Side-chain swaps in a minibinder for a DUF7352 protein

The target, a DUF7352 domain-containing protein from Mycolicibacterium, possibly one domain of it: MRIIRHQIAITDYQEIDLPASGKALSVAMSRIPELQNHALDLWSADYESGPPKTLAIYVVGTGNPMPDGINPDWFIGTVVTPSGLVWHAFQGLINR

The starting binder, 88 residues long: DKDKKKLIKLIMIIIELIINALSKSKDGDKDFIKKLKKLLKMLKDPDVDLDDVEKMLKSAAKSAGKEFNAKDVLQDLAAYLIKYKNNQ

Here is the predicted structure of the unmutated complex.
Amino acid sequence: MRIIRHQIAITDYQEIDLPASGKALSVAMSRIPELQNHALDLWSADYESGPPKTLAIYVVGTGNPMPDGINPDWFIGTVVTPSGLVWHAFQGLINR
Amino acid sequence: DKDKKKLIKLIMIIIELIINALSKSKDGDKDFIKKLKKLLKMLKDPDVDLDDVEKMLKSAAKSAGKEFNAKDVLQDLAAYLIKYKNNQ
């Protein structure tokens, strides 16, 4: 098992591609200082077995409505950016 | 100038991230995506005017509709750009 970093947009919905079986673990501010207010880092476990898969990631700003198709039990983490914005990340159902 | 080039590159990275994410969702606002692609094209011009970038960022934020997070990010970028210009 290894841990992989993904740079993700701060949009309501985005996807990460896993090379094998795995799951989302945590989110943080982007480790690139210039991106700390505008992008997130998501960390995933790679179990190094099974076929590639895609995870749907939802980001919700505090006070904004929860998107359909996510469950609070799929919570990944909360990020407070240096500009003071607060983002909550969840895994959810693929929306294509 | 070196600092201008860094700022433009930052904005481009963020706009590309947003476009890629919205393009994967069936609910992504196609008109908003089109406006973001237009902004990205403007940013690729080495002689881009930062006043035009600010105007396009604000216009894109106004057209975001229910893309709440992207709207907030675009507004924050516009504010950052204004601070950069005021310190020149």

The target site centres on residues 7 to 17, two stretches of strand joined by a loop containing Ile10, Thr11 and Asp12. It also includes helical Glu34 and Leu35, strand residues such as Val59, Leu85 and Trp87, and loop residues such as His38, Asn64, Pro65 and Asn95. All structures and binding outcomes here are computed, not measured. The starting design, which has no reliably modelled position on the target, is the first running best. Every swap is in the binder, and each step is made from the running best and compared with it.

What does p.Glu67Lys + p.Leu77Ile do? It gives a predicted loss. The first swap reverses a loop charge, and the second moves a branch next to the backbone of helix 4, where helices tolerate it less well. Neither design docks convincingly, so the swaps' effects cannot be traced to contacts or told apart.

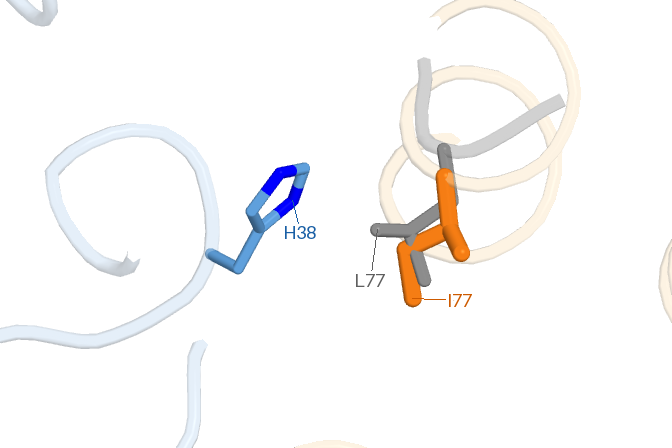
The p.Leu77Ile swap near target His38, with the old side chain gray, the new one orange and target residues blue. These views use one predicted model apiece and draw its polar contacts as dashes; a bond that most other predictions lack is treated as absent in the text.

How does p.Leu17Val + p.Glu67Arg fare? The variant is expected to be a weaker binder. Valine shortens a hydrophobic side chain in helix 1, while arginine makes loop position 67 positive. Both pairs with a positive residue there fall behind, but their companion swaps could be responsible, and the docking remains uncertain.

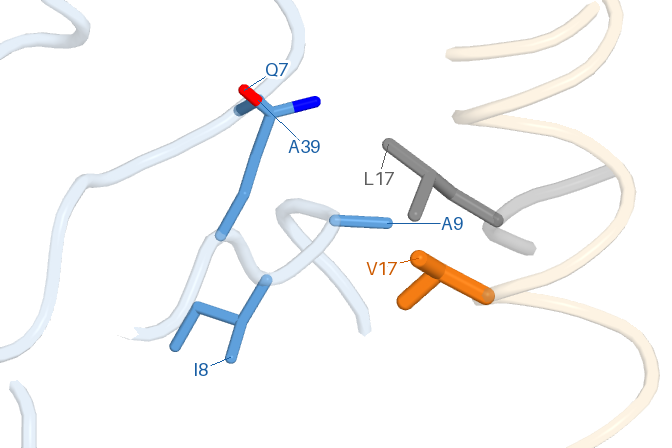
The p.Leu17Val swap with target Gln7, Ile8, Ala9 and Ala39.

What follows from p.Ile14Trp? A predicted loss follows. Tryptophan puts a broad double ring in place of a compact aliphatic side chain in helix 1. The bulk may be hard to accommodate, though no dependable model of the complex shows this.

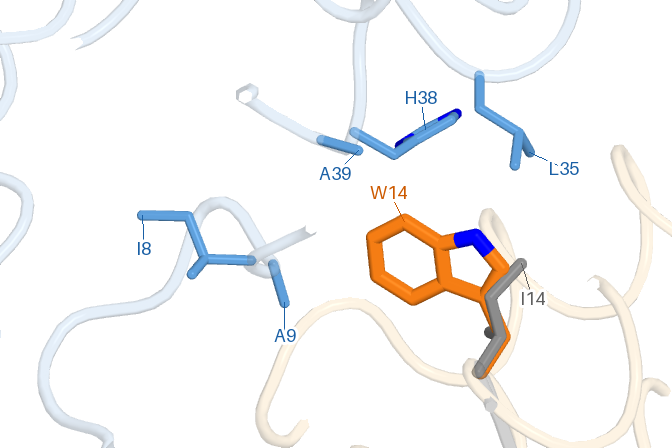
The p.Ile14Trp swap with target Ile8, Ala9, Leu35, His38 and Ala39, the old binder overlaid on the new pose.

And p.Asn69Met, in helix 4? This design is expected to bind more weakly. Methionine is longer and greasier than asparagine and lacks its hydrogen-bonding amide. The position may prefer something short and polar, an inference from chemistry alone while the binder's placement is unsettled.

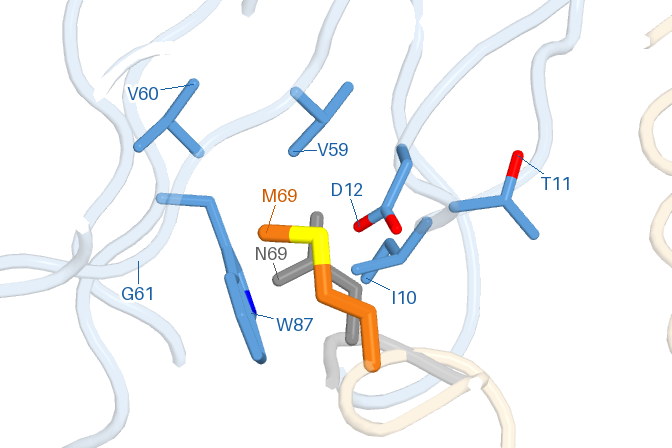
The p.Asn69Met swap with target Ile10, Thr11, Asp12, Val59, Val60, Gly61 and Trp87.

What is the effect of p.Ser25Trp + p.Ala70Ile? Together they bring a predicted loss. Two small residues, one in the loop after helix 1 and one in helix 4, become larger and more hydrophobic. The added surface yields no credible interface, and neither swap can be singled out.

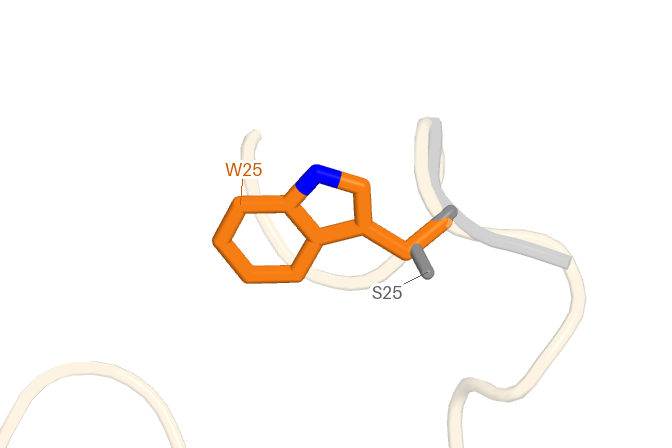
The p.Ser25Trp swap, the old binder overlaid on the new pose, with no target residue close enough to draw.

Where does p.Lys66Asp leave the design? Predicted binding is about unchanged. This loop position goes from positive to negative, yet the binder still has no settled place on the target. With nothing gained, Lys66 stays.

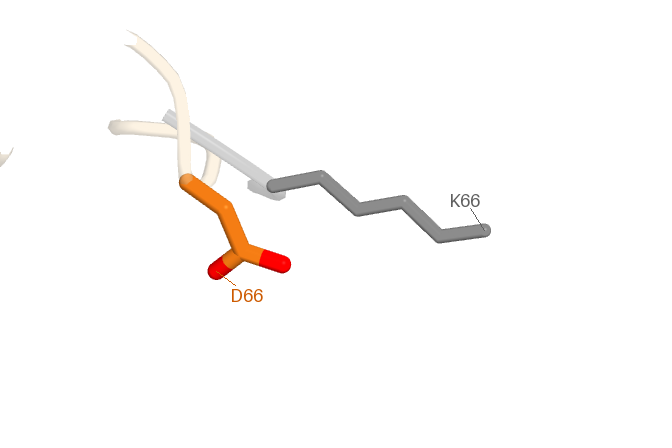
The p.Lys66Asp swap, the old binder overlaid on the new pose, with no target residue within drawing range.

What comes of p.Lys24Tyr + p.Ala70Tyr? A weaker binder is expected. Helix 1 gives up a flexible positive side chain for an aromatic ring, and helix 4 takes the same ring in place of a methyl group. Either the missing charge or the added bulk could matter, and there are no trustworthy contacts to decide between them.

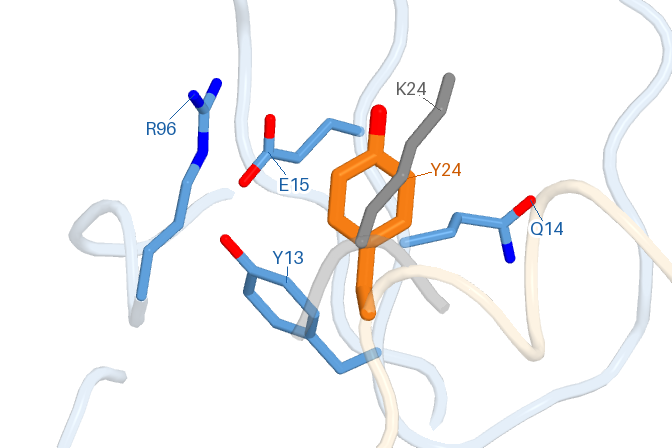
The p.Lys24Tyr swap with target Tyr13, Gln14, Glu15 and Arg96.

How does p.Asp76Ala compare? It amounts to a predicted loss. Alanine generally suits a helix better than aspartate does, but here in helix 4 it also removes a carboxylate that can accept hydrogen bonds. The modelled complex is too uncertain to identify a lost partner.

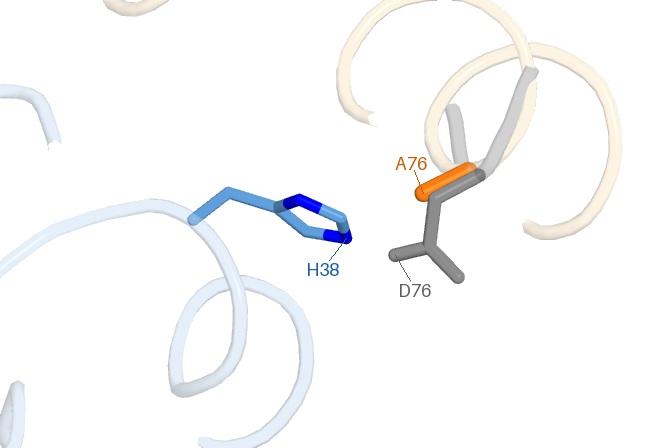
The p.Asp76Ala swap near target His38, the old binder overlaid on the new pose.

What about p.Asp76Ile at the same position? It too is expected to be a weaker binder, again without a reliable docking. A small and a larger nonpolar replacement both fall short, which suggests that aspartate's polarity or charge matters more than its size.

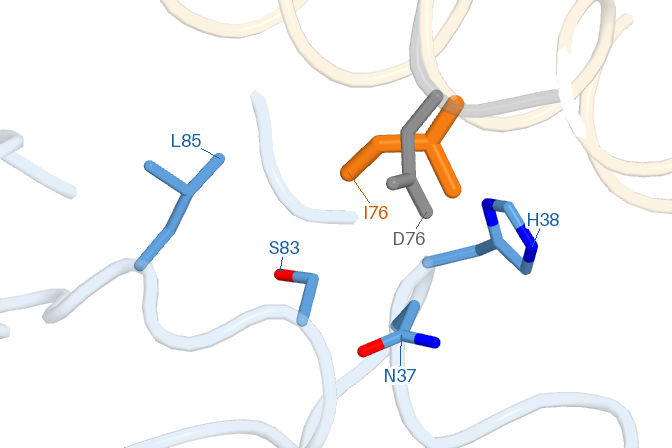
The p.Asp76Ile swap with target Asn37, His38, Ser83 and Leu85.

What happens with p.Ala70Gly? The result is a predicted loss. Glycine removes a methyl group and loosens the backbone, which may unsettle helix 4, although no firm contacts are available as evidence. Alanine has now outdone three alternatives, but only glycine was tried without a second swap.

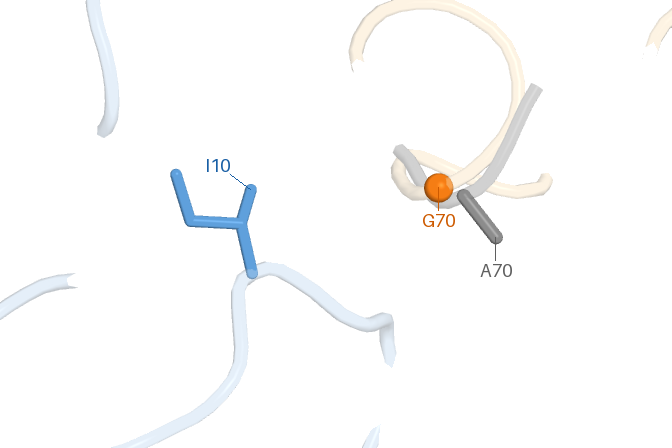
The p.Ala70Gly swap beside target Ile10.

How does the binder respond to p.Ile14Tyr? It is expected to become weaker, and its placement stays unresolved. Tyrosine and tryptophan both do worse than isoleucine here, so this spot on helix 1 seems to prefer an aliphatic side chain to a large flat ring.

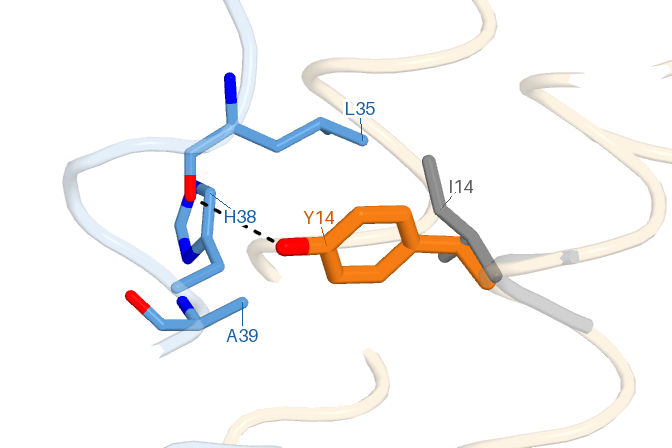
The p.Ile14Tyr swap with target Leu35, His38 and Ala39, the old binder overlaid on the new pose.

What does p.Lys24Trp + p.Asn69Tyr produce? It produces a predicted loss. Aromatic rings replace a charged residue in helix 1 and a small polar one in helix 4. The result echoes earlier steps at both positions, but no convincing complex emerges and the blame cannot be divided. The starting design remains the running best.

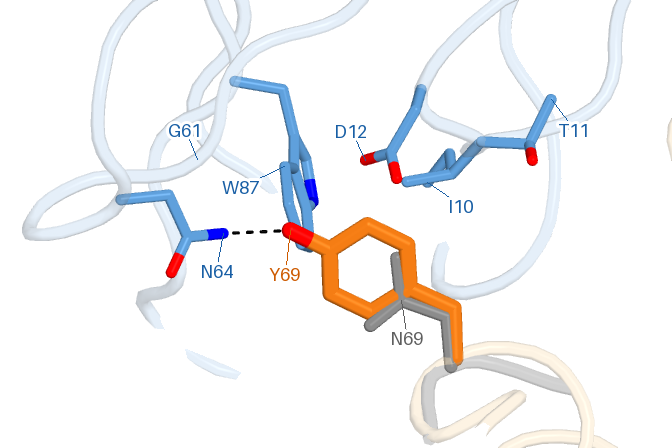
The p.Asn69Tyr swap with target Ile10, Thr11, Asp12, Gly61, Asn64 and Trp87.

What does p.Asp27Asn change? It brings a large predicted gain and becomes the running best. The binder now docks in a well-defined way, with Asn27, in the loop after helix 1, hydrogen bonding to target Asn95. Asparagine keeps roughly the shape of aspartate while dropping its charge and adding a hydrogen-bond donor. That may suit the neutral amide of Asn95, though one bond hardly explains so large a change.

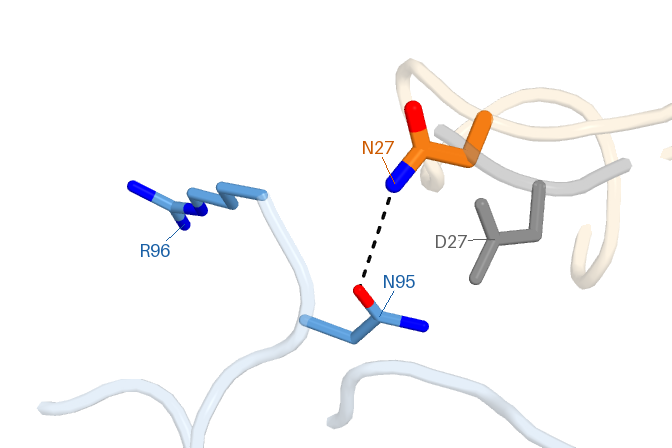
The p.Asp27Asn swap with target Asn95 and Arg96.

With Asn27 in place, what does p.Leu10Asp do? The variant is expected to be a much weaker binder. In the running best, Leu10 of helix 1 rests against target Glu34 and Leu35. With aspartate, the model no longer places the binder reliably. A short acid probably cannot replace the hydrophobic contact with Leu35 and may be repelled by Glu34. Leu10 stays.

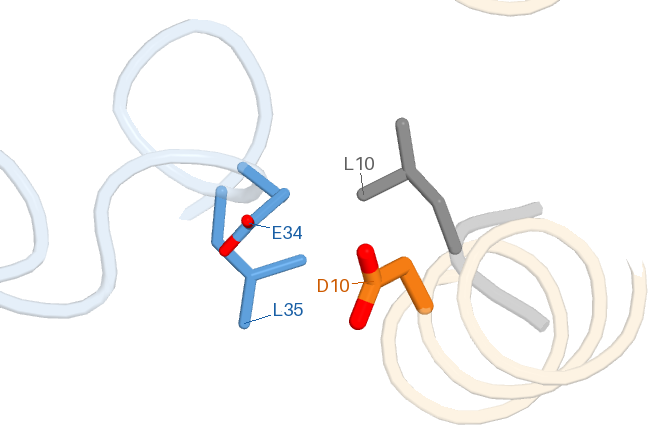
The p.Leu10Asp swap with target Glu34 and Leu35.

How does p.Phe68Trp turn out? It causes a large predicted loss. Phe68 of helix 4 lies against target Pro65, and its backbone hydrogen bonds to target Asp12. With tryptophan, the defined docking disappears. Aromatic rings often pack well on proline, but the larger ring may not fit while the backbone stays within reach of Asp12. Phe68 is kept.

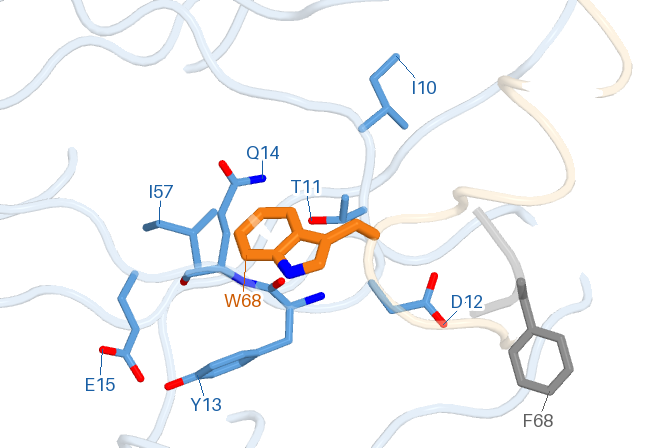
The p.Phe68Trp swap with target residues Ile10 through Glu15 and Ile57, the variant overlaid on the earlier design's pose.

What results from p.Asn69Ser? A much stronger binder is expected, and it takes over as the running best. Asn69 sits against target Ile10, Thr11, Asp12 and Trp87. It hydrogen bonds to the backbones of Thr11 and Val59, and to Asp12 through both its side chain and its backbone. Serine keeps all of this except the bond to Thr11. Meanwhile, binder Glu67 gains contact with Thr11 and Asp12, plus a hydrogen bond to the Asp12 backbone. The smaller polar residue plausibly lets this segment nestle closer to the target loop, which also fits the earlier losses with methionine and, in a pair, tyrosine.

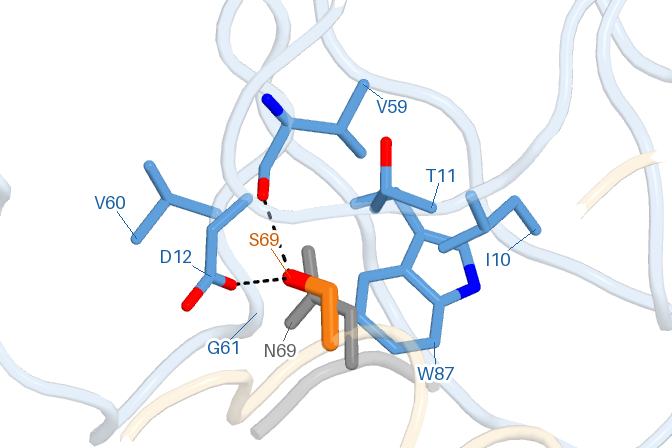
The p.Asn69Ser swap with target Ile10, Thr11, Asp12, Val59, Val60, Gly61 and Trp87.

What does p.Glu67Asn + p.Tyr80Leu do to the design carrying Asn27 and Ser69? The pair gives a predicted gain and is carried forward. Glu67 touches target Thr11 and Asp12 but holds its negative charge close to that of Asp12. Asn67 removes the like-charge pairing, keeps the bond to the Asp12 backbone and adds a hydrogen bond to Thr11. In helix 4, Tyr80 has no consistent target contact, and Leu80 only grazes target His38. Elsewhere, binder Leu17, Lys24 and Ala70 gain contacts with target Ile8, Glu15 and Thr11, respectively, while binder Leu10, Ile14 and Leu22 lose theirs with Glu34, Leu35 and Thr11. Asn67 offers the clearer chemical explanation, but neither swap is tested alone, so the credit belongs to the pair.

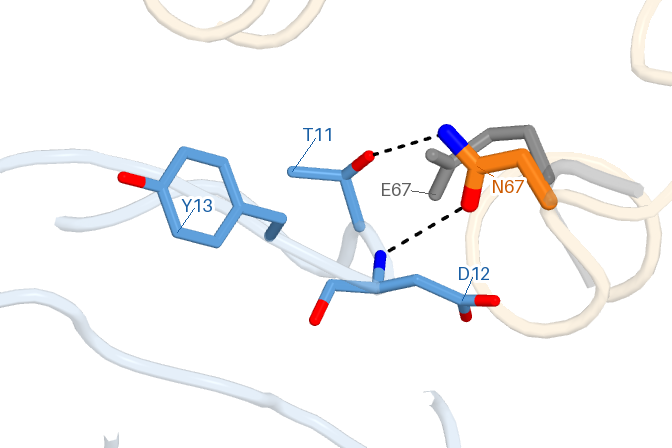
The p.Glu67Asn swap with target Thr11, Asp12 and Tyr13.

The best design overall carries p.Asp27Asn + p.Glu67Asn + p.Asn69Ser + p.Tyr80Leu. It has a confidently modelled interface and is expected to be a much stronger binder than the start.

Its sequence: DKDKKKLIKLIMIIIELIINALSKSKNGDKDFIKKLKKLLKMLKDPDVDLDDVEKMLKSAAKSAGKNFSAKDVLQDLAALLIKYKNNQ

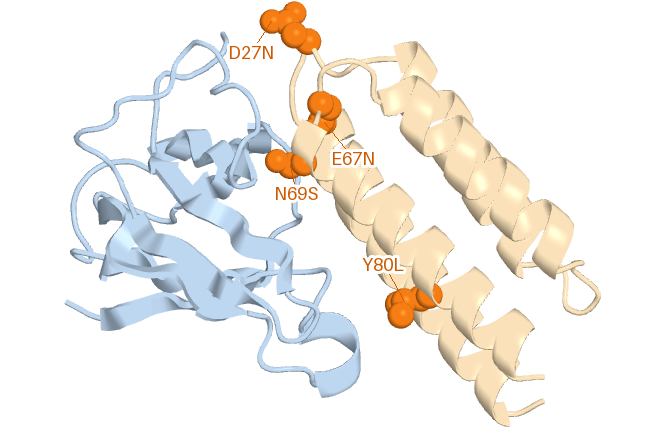
The whole final complex, with the target pale blue, the binder pale orange and the side chains that differ from the start as orange spheres.

For this target, the predictions favor a close, hydrogen-bonded fit around its Ile10, Thr11 and Asp12. Binder positions 67 to 70 supply it with a neutral amide at 67, phenylalanine at 68 against target Asn64 and Pro65, a small polar serine at 69, and alanine at 70 against Thr11. Further along helix 4, Asp72 hydrogen bonds to target Asn64 and Asp76 to His38, the latter offering a likely reason why nonpolar residues do poorly at 76. Binder Val73 covers target Ile10, His38 and Trp87, and Leu77 also touches His38.

Helix 1 contributes mainly aliphatic packing, with Ile13 on target Leu35, Ile14 on His38, Leu17 on Gln7 through Ala9, and Ala21 on Gln14. Binder Lys24 forms a salt bridge with target Asp17, and Ser25 lies against Tyr13. Asparagine is favored over aspartate at binder position 27, although its bond to Asn95 is not among the final design's contacts.

The predictions argue against an acid at binder position 10, large rings at 14, tryptophan at 68, long or bulky residues at 69, glycine at 70 and nonpolar residues at 76. More tentatively, since the evidence comes from paired swaps, they disfavor aromatic rings at 24 and a charge of either sign at 67.